# Binder edits at the surface of a CarD family regulator

The target is a CarD family transcriptional regulator, or possibly one domain of it. Its site combines an exposed β-strand with nearby loops and helices.

Target sequence: MFKAGDRVVYPMQGIGIVQNIEEKIFSGQKKQYCIIKMLKNNMEIMIPTDRVLTSNLRMISDTSTLENILANVHDKSSSEDEEITSKQRYQLNMDKIKSGSLQDSAEVVYDLTLINKQKALNSSEKQMLNTARKFLIDEITLIKDITESEANAFLKATIN

Starting minibinder, 82 residues: SAADFYSSKEEIKEELKRELSEEDLVSEFIEVVDLRIENGIIIMIVHIKDQAGKYYQVNITVREENGKPVPRFVLSPWDPPQ

Computed backbone of the complex, before any changes:
Amino acid sequence: MFKAGDRVVYPMQGIGIVQNIEEKIFSGQKKQYCIIKMLKNNMEIMIPTDRVLTSNLRMISDTSTLENILANVHDKSSSEDEEITSKQRYQLNMDKIKSGSLQDSAEVVYDLTLINKQKALNSSEKQMLNTARKFLIDEITLIKDITESEANAFLKATIN
Amino acid sequence: SAADFYSSKEEIKEELKRELSEEDLVSEFIEVVDLRIENGIIIMIVHIKDQAGKYYQVNITVREENGKPVPRFVLSPWDPPQ
Repeated sequence: MFKAGDRVVYPMQGIGIVQNIEEKIFSGQKKQYCIIKMLKNNMEIMIPTDRVLTSNLRMISDTSTLENILANVHDKSSSEDEEITSKQRYQLNMDKIKSGSLQDSAEVVYDLTLINKQKALNSSEKQMLNTARKFLIDEITLIKDITESEANAFLKATIN
Repeated sequence: SAADFYSSKEEIKEELKRELSEEDLVSEFIEVVDLRIENGIIIMIVHIKDQAGKYYQVNITVREENGKPVPRFVLSPWDPPQ
């Protein structure tokens, strides 16, 4: 399971470091909690260990996993489904981002970037793209130990 | 005291809700459950919903540090009543 010092991704909240696993008493019951200090703000997450599976909490990816995902994202293009509405596509992309999966977030960024080249994204789509890009860039920064600017350039060069 | 940086409890609520919302992670404020000041520390408990539709209790504390009010936020999963 997770332990102190682990670098983790909490879906929709971002990257953190596990501070410790603590036992706490609520209403006379002892429960174990994973305490996560978020890197980009003044937030901590205190999650019961029995809720970890439903949280989609995960370790940050390694370099080879990241590079394989980005190298293959174009093979996962969603341009094949022309029967869905813009609203349905938005919901599918939102579900991908909510999953916390690096693969799914990369697919959202790739697909929305392609669409934006053909026609301007609406405001909701732009915000979704910005959100997905932020999560990717933050994780890349940590995986590769580079600046945010360098991670952005890397992502642009890899996804086009 | 951290409370000295604010004019009222209403100002405290609005400012802390604004700061929490600036994290771009809150979709909805559900309610403020508690707001009190103890030993110069502001304590506020809120319920929120994030962009993924997940619910949290947020325990907020504000302490004076280096002449400034410094908030800290602790998020815990919370299940709203049915």

On the target, the site includes strand residues M43 to P48, the preceding loop at N41 and N42, the stretch from Y10 to Q13, and helical residues such as R51, S55 and K98. However plausible they look, all structures and binding effects here are predictions, not measurements. Each round edits the parent sequence, meaning the best design so far.

## Round 1: D50F

Binder D50, on strand 2, hydrogen-bonds to target Q13. Carrying D50F, the design is predicted to bind more weakly than the parent sequence. The ring rests against Q13 but cannot keep the hydrogen bond, probably a poor trade beside a polar amide.

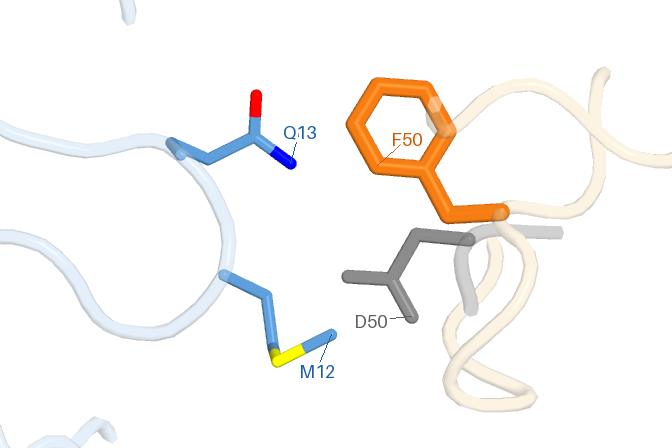
D50F beside target M12 and Q13, with the old side chain gray, the new one orange and target residues blue. In every panel, a dashed line is a polar contact in that particular model; only those that persist from model to model count as bonds in the text.

## Round 2: E23A+S76I

Binder E23, on helix 1, lies against target N41, while S76, on strand 4, grazes target M46. The predicted binding outlook is positive, and this variant becomes the parent sequence. A23 only brushes target M43, and I76 still grazes M46. These light contacts do not explain the gain, and neither edit can be credited alone.

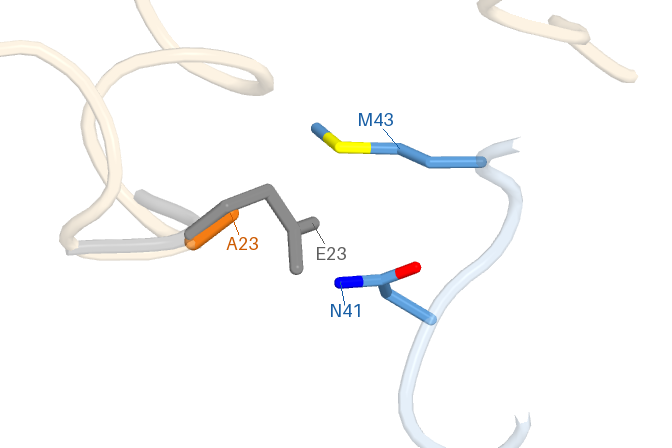
E23A with target N41 and M43.

## Round 3: V74N

Binder V74, on strand 4, sits against target M46. With V74N introduced, predicted affinity falls sharply. N74 still meets M46, but a polar amide likely suits methionine poorly, and asparagine favors a strand less than valine does.

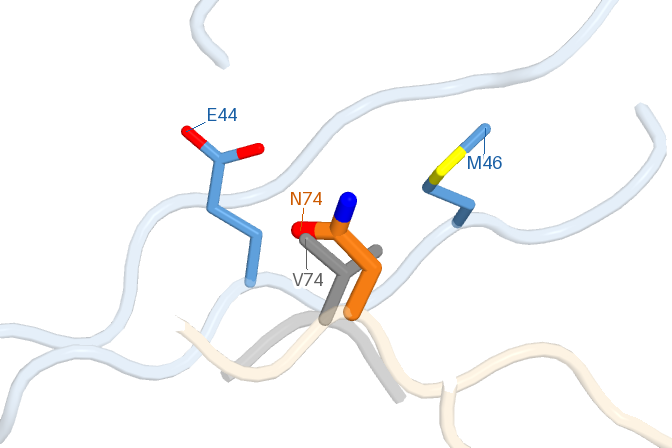
V74N with target E44 and M46.

## Round 4: V74K

Lysine now replaces the same binder valine beside target M46. The computed verdict on V74K is that it destabilizes binding. K74 keeps the M46 contact but comes close to target K24, so repulsion between positive charges may contribute.

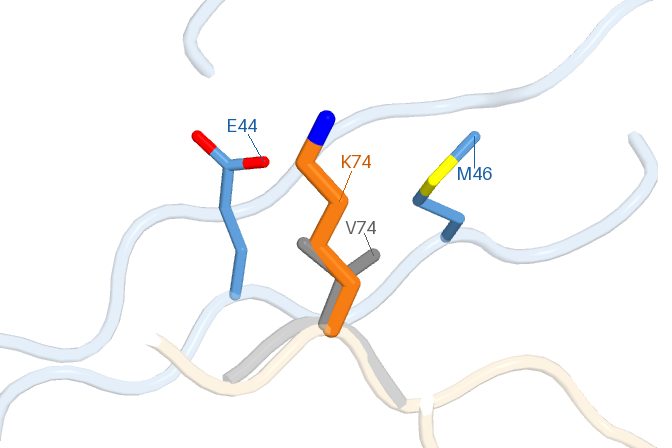
V74K with target E44 and M46.

## Round 5: L20Y+Y56E

Binder L20, on helix 1, skims target M43. Y56, on strand 3, leans on target Y10 and hydrogen-bonds to it. The pair renders the binder far less potent in the prediction. Neither new residue holds a steady target contact, the pose shifts, and binder D50 loses its bond to target Q13. Losing the ring against Y10 is a plausible cause, though L20Y may share the blame.

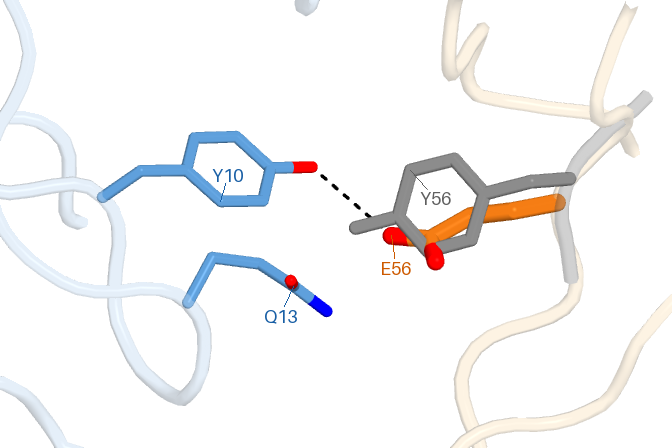
Y56E with target Y10 and Q13.

## Round 6: A52L+F73V

Binder loop residue A52 nestles against target M12 and K98. F73, on strand 4, contacts target N42 and M43 and pairs its backbone with E44. With these edits, modelled binding suffers badly. L52 retains only M12, and V73 only the backbone pairing.

The binder shifts, gaining a salt bridge from its R72 to target E44 but losing the Y56 bond to target Y10 and the P77 contact with target P48. Added bulk at 52, lost bulk at 73, or both may unseat it.

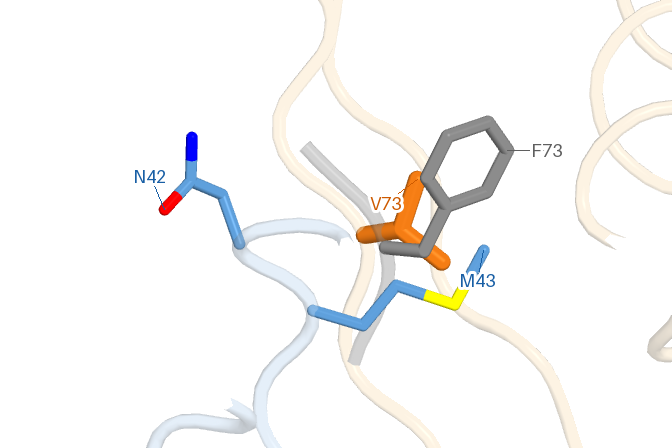
F73V with target N42 and M43.

## Round 7: V74I

This edit enlarges binder V74, the neighbor of target M46, by one carbon. Carrying V74I, the design is expected to bind about as well as the parent sequence, which is kept. I74 preserves the contact. Set beside asparagine and lysine, this suggests a preference for nonpolar, β-branched side chains.

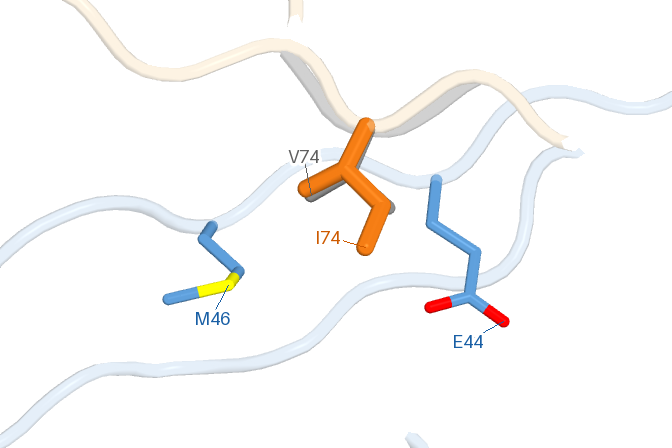
V74I with target E44 and M46.

## Round 8: L75H

Binder L75, on strand 4, presses against target M43 and shares backbone hydrogen bonds with target E44 and M46. The computed outlook for L75H is strongly negative. H75 keeps these contacts and adds target I45. Binder A23 and D24 gain hydrogen bonds to target N41 and Q13 respectively, while binder D50 loses its own to Q13. Placing a polar ring among nonpolar side chains probably costs more than the new contacts return.

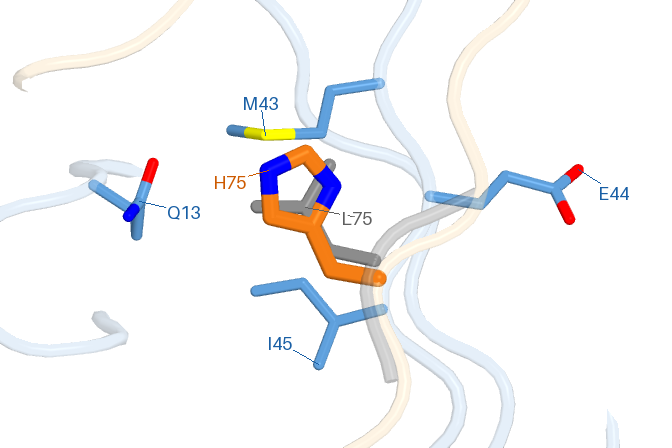
L75H with target Q13, M43, E44 and I45.

## Round 9: K54H

Binder K54, on strand 3, just reaches target S55. With K54H introduced, predicted affinity holds roughly steady, and the edit is not kept. H54 has no lasting target contact, so the original touch likely contributes little.

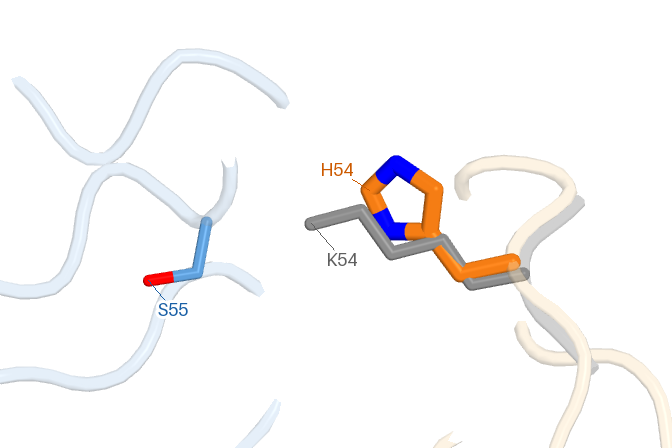
K54H with target S55.

## Round 10: F73W+D79E

Binder F73 lies along target N42 and M43 and bonds to the E44 backbone, while loop residue D79 forms a salt bridge with target R51. The modelled verdict is that the pair destabilizes binding. W73 keeps the contacts and adds a backbone bond to N42, and E79 keeps the bridge. The contacts do not explain the loss, though either larger side chain might fit less comfortably.

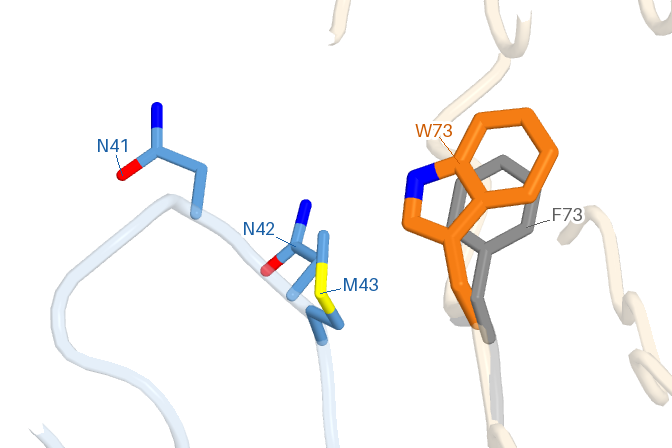
F73W with target N41, N42 and M43.

## Round 11: R72A+L75E

On binder strand 4, R72 lightly touches target N42, and L75 meets target M43 while pairing with E44 and M46. These edits are predicted to render the binder less potent. It adopts a different pose, with A72 against target E44. E75 keeps the M46 pairing, makes a backbone hydrogen bond to target Y33, contacts I47 and forms a salt bridge with R51. The new arrangement apparently fails to repay the loss of leucine's fit.

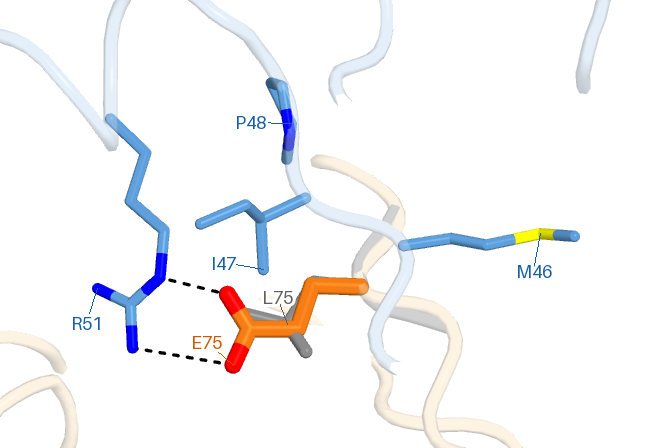
L75E with target M46, I47, P48 and R51, the old binder laid onto the new pose.

## Round 12: D24A

Binder D24, on helix 1, has no stable contact with the target. With D24A, predicted binding improves, and the edit joins E23A+S76I in the parent sequence. A24 makes a backbone hydrogen bond to target Q13. Binder A23 now touches target N41 and makes a backbone bond to it, and binder L25 settles against target M12. Removing an unpartnered charge may let this segment sit closer to the target.

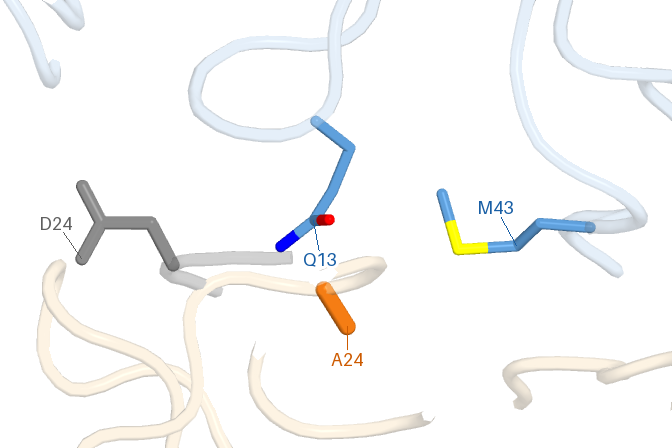
D24A with target Q13 and M43, the old binder laid onto the new pose.

## Round 13: Y56F

Binder Y56 both rests on target Y10 and hydrogen-bonds to it. Carrying Y56F, the design is predicted to bind much like the parent sequence, which stays unchanged. F56 keeps the ring contact without the bond, and binder K54 gains a hydrogen bond to the backbone of target S55. The ring seems to matter more than the hydroxyl, although the new bond may compensate.

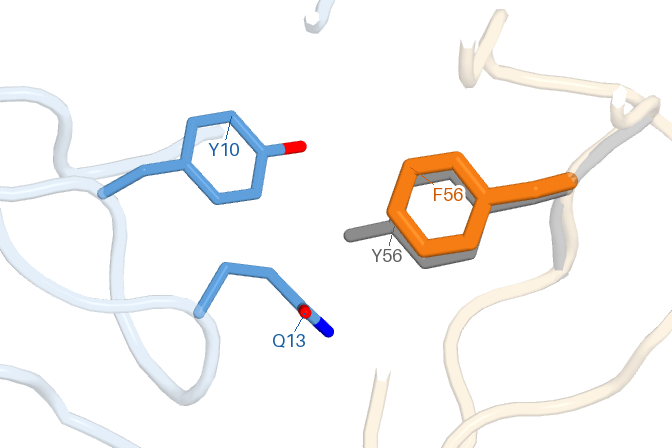
Y56F with target Y10 and Q13.

## Round 14: A52V+L75F

Binder A52 touches target M12 and K98. L75 now contacts target I45 as well as M43, alongside its backbone pairing. The predicted outlook for the pair is strongly negative. Both new residues keep their partners, but binder L25 loses target M12 and binder D50 loses its bond to target Q13. Extra bulk at either position may push neighboring contacts apart.

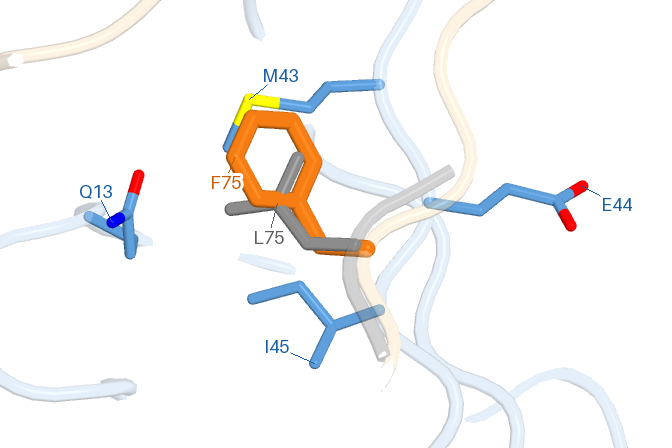
L75F with target Q13, M43, E44 and I45.

## Round 15: R72S

Binder R72 makes only glancing contact with target N42. The computed verdict on R72S is neutral for binding, and the parent sequence stands. S72 touches N42 just as lightly, suggesting that arginine's length and charge add little in this pose.

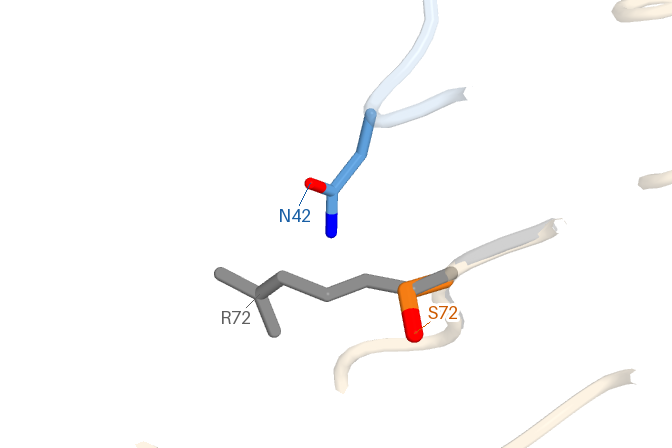
R72S with target N42.

## Round 16: A52K

Lysine replaces binder A52, which sits against target M12 and K98. With A52K, modelled binding suffers. K52 keeps both contacts and adds a hydrogen bond to the backbone of target P11. Its bulk, or its positive charge near K98, may outweigh that bond.

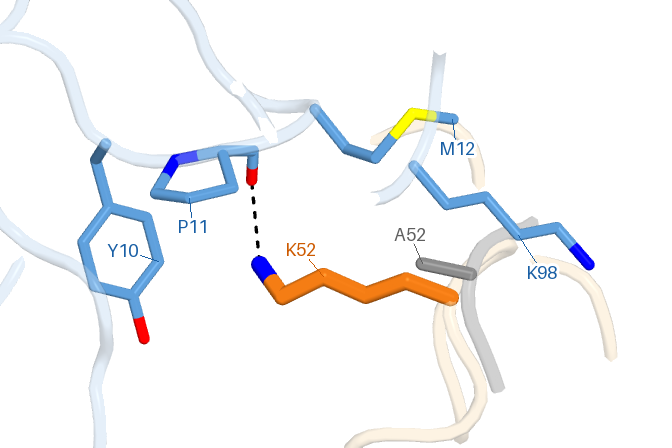
A52K with target Y10, P11, M12 and K98.

## Round 17: L75F

Binder L75, lying against target M43 and I45, now changes to phenylalanine alone. L75F is predicted to render the binder less potent. F75 keeps those contacts and the backbone pairing, but binder F73 loses its hold on M43, perhaps through crowding. The loss is smaller than in round 14, implying that A52V adds harm there.

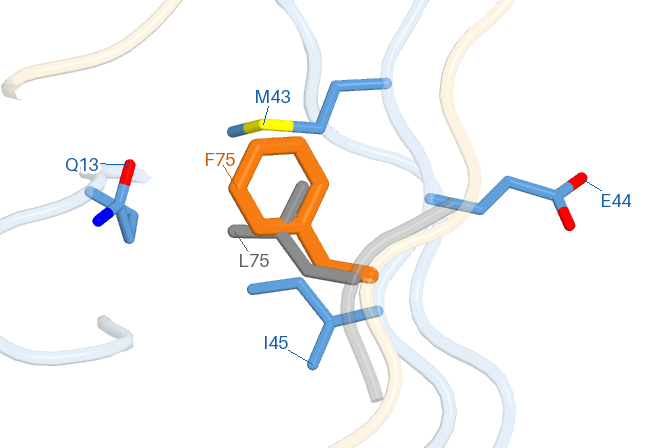
L75F with target Q13, M43, E44 and I45.

## The best design and what the target wants

The best design carries E23A+D24A+S76I. It is predicted to bind far better than the start, with a confidently modelled interface.

Final sequence: SAADFYSSKEEIKEELKRELSEAALVSEFIEVVDLRIENGIIIMIVHIKDQAGKYYQVNITVREENGKPVPRFVLIPWDPPQ

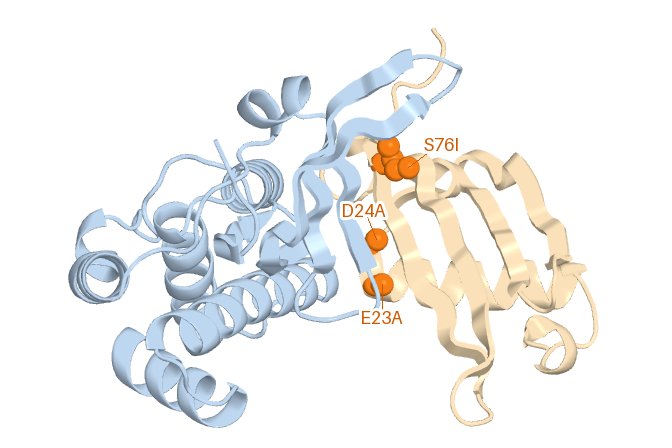
The whole final complex, with the target pale blue, the binder pale orange and side chains that differ from the start as orange spheres.

The predictions favor a binder strand that pairs with the backbone of target N42, E44 and M46 and presents well-fitted nonpolar side chains. Leucine does best at binder position 75, and valine or isoleucine suits 74. Phenylalanine appears suitable at 73, though it is only changed in paired edits. Further along, binder P77 lies against target I47, P48 and R51, and binder D79 supplies a negative charge for R51.

Around target Y10 to Q13, the predictions favor a binder with a small residue at 52, a hydrogen-bonding aspartate at 50 and probably an aromatic ring at 56. Alanine is preferred to aspartate at 24, where the backbone makes the contact, while A23 and I76 are supported only as a pair. Binder positions 54 and 72 tolerate the single edits tried.

The predictions argue against polar or charged side chains at binder positions 74 and 75, and against extra bulk at 52 and 75. An added hydrogen bond or salt bridge does not appear to make up for a disturbed nonpolar fit.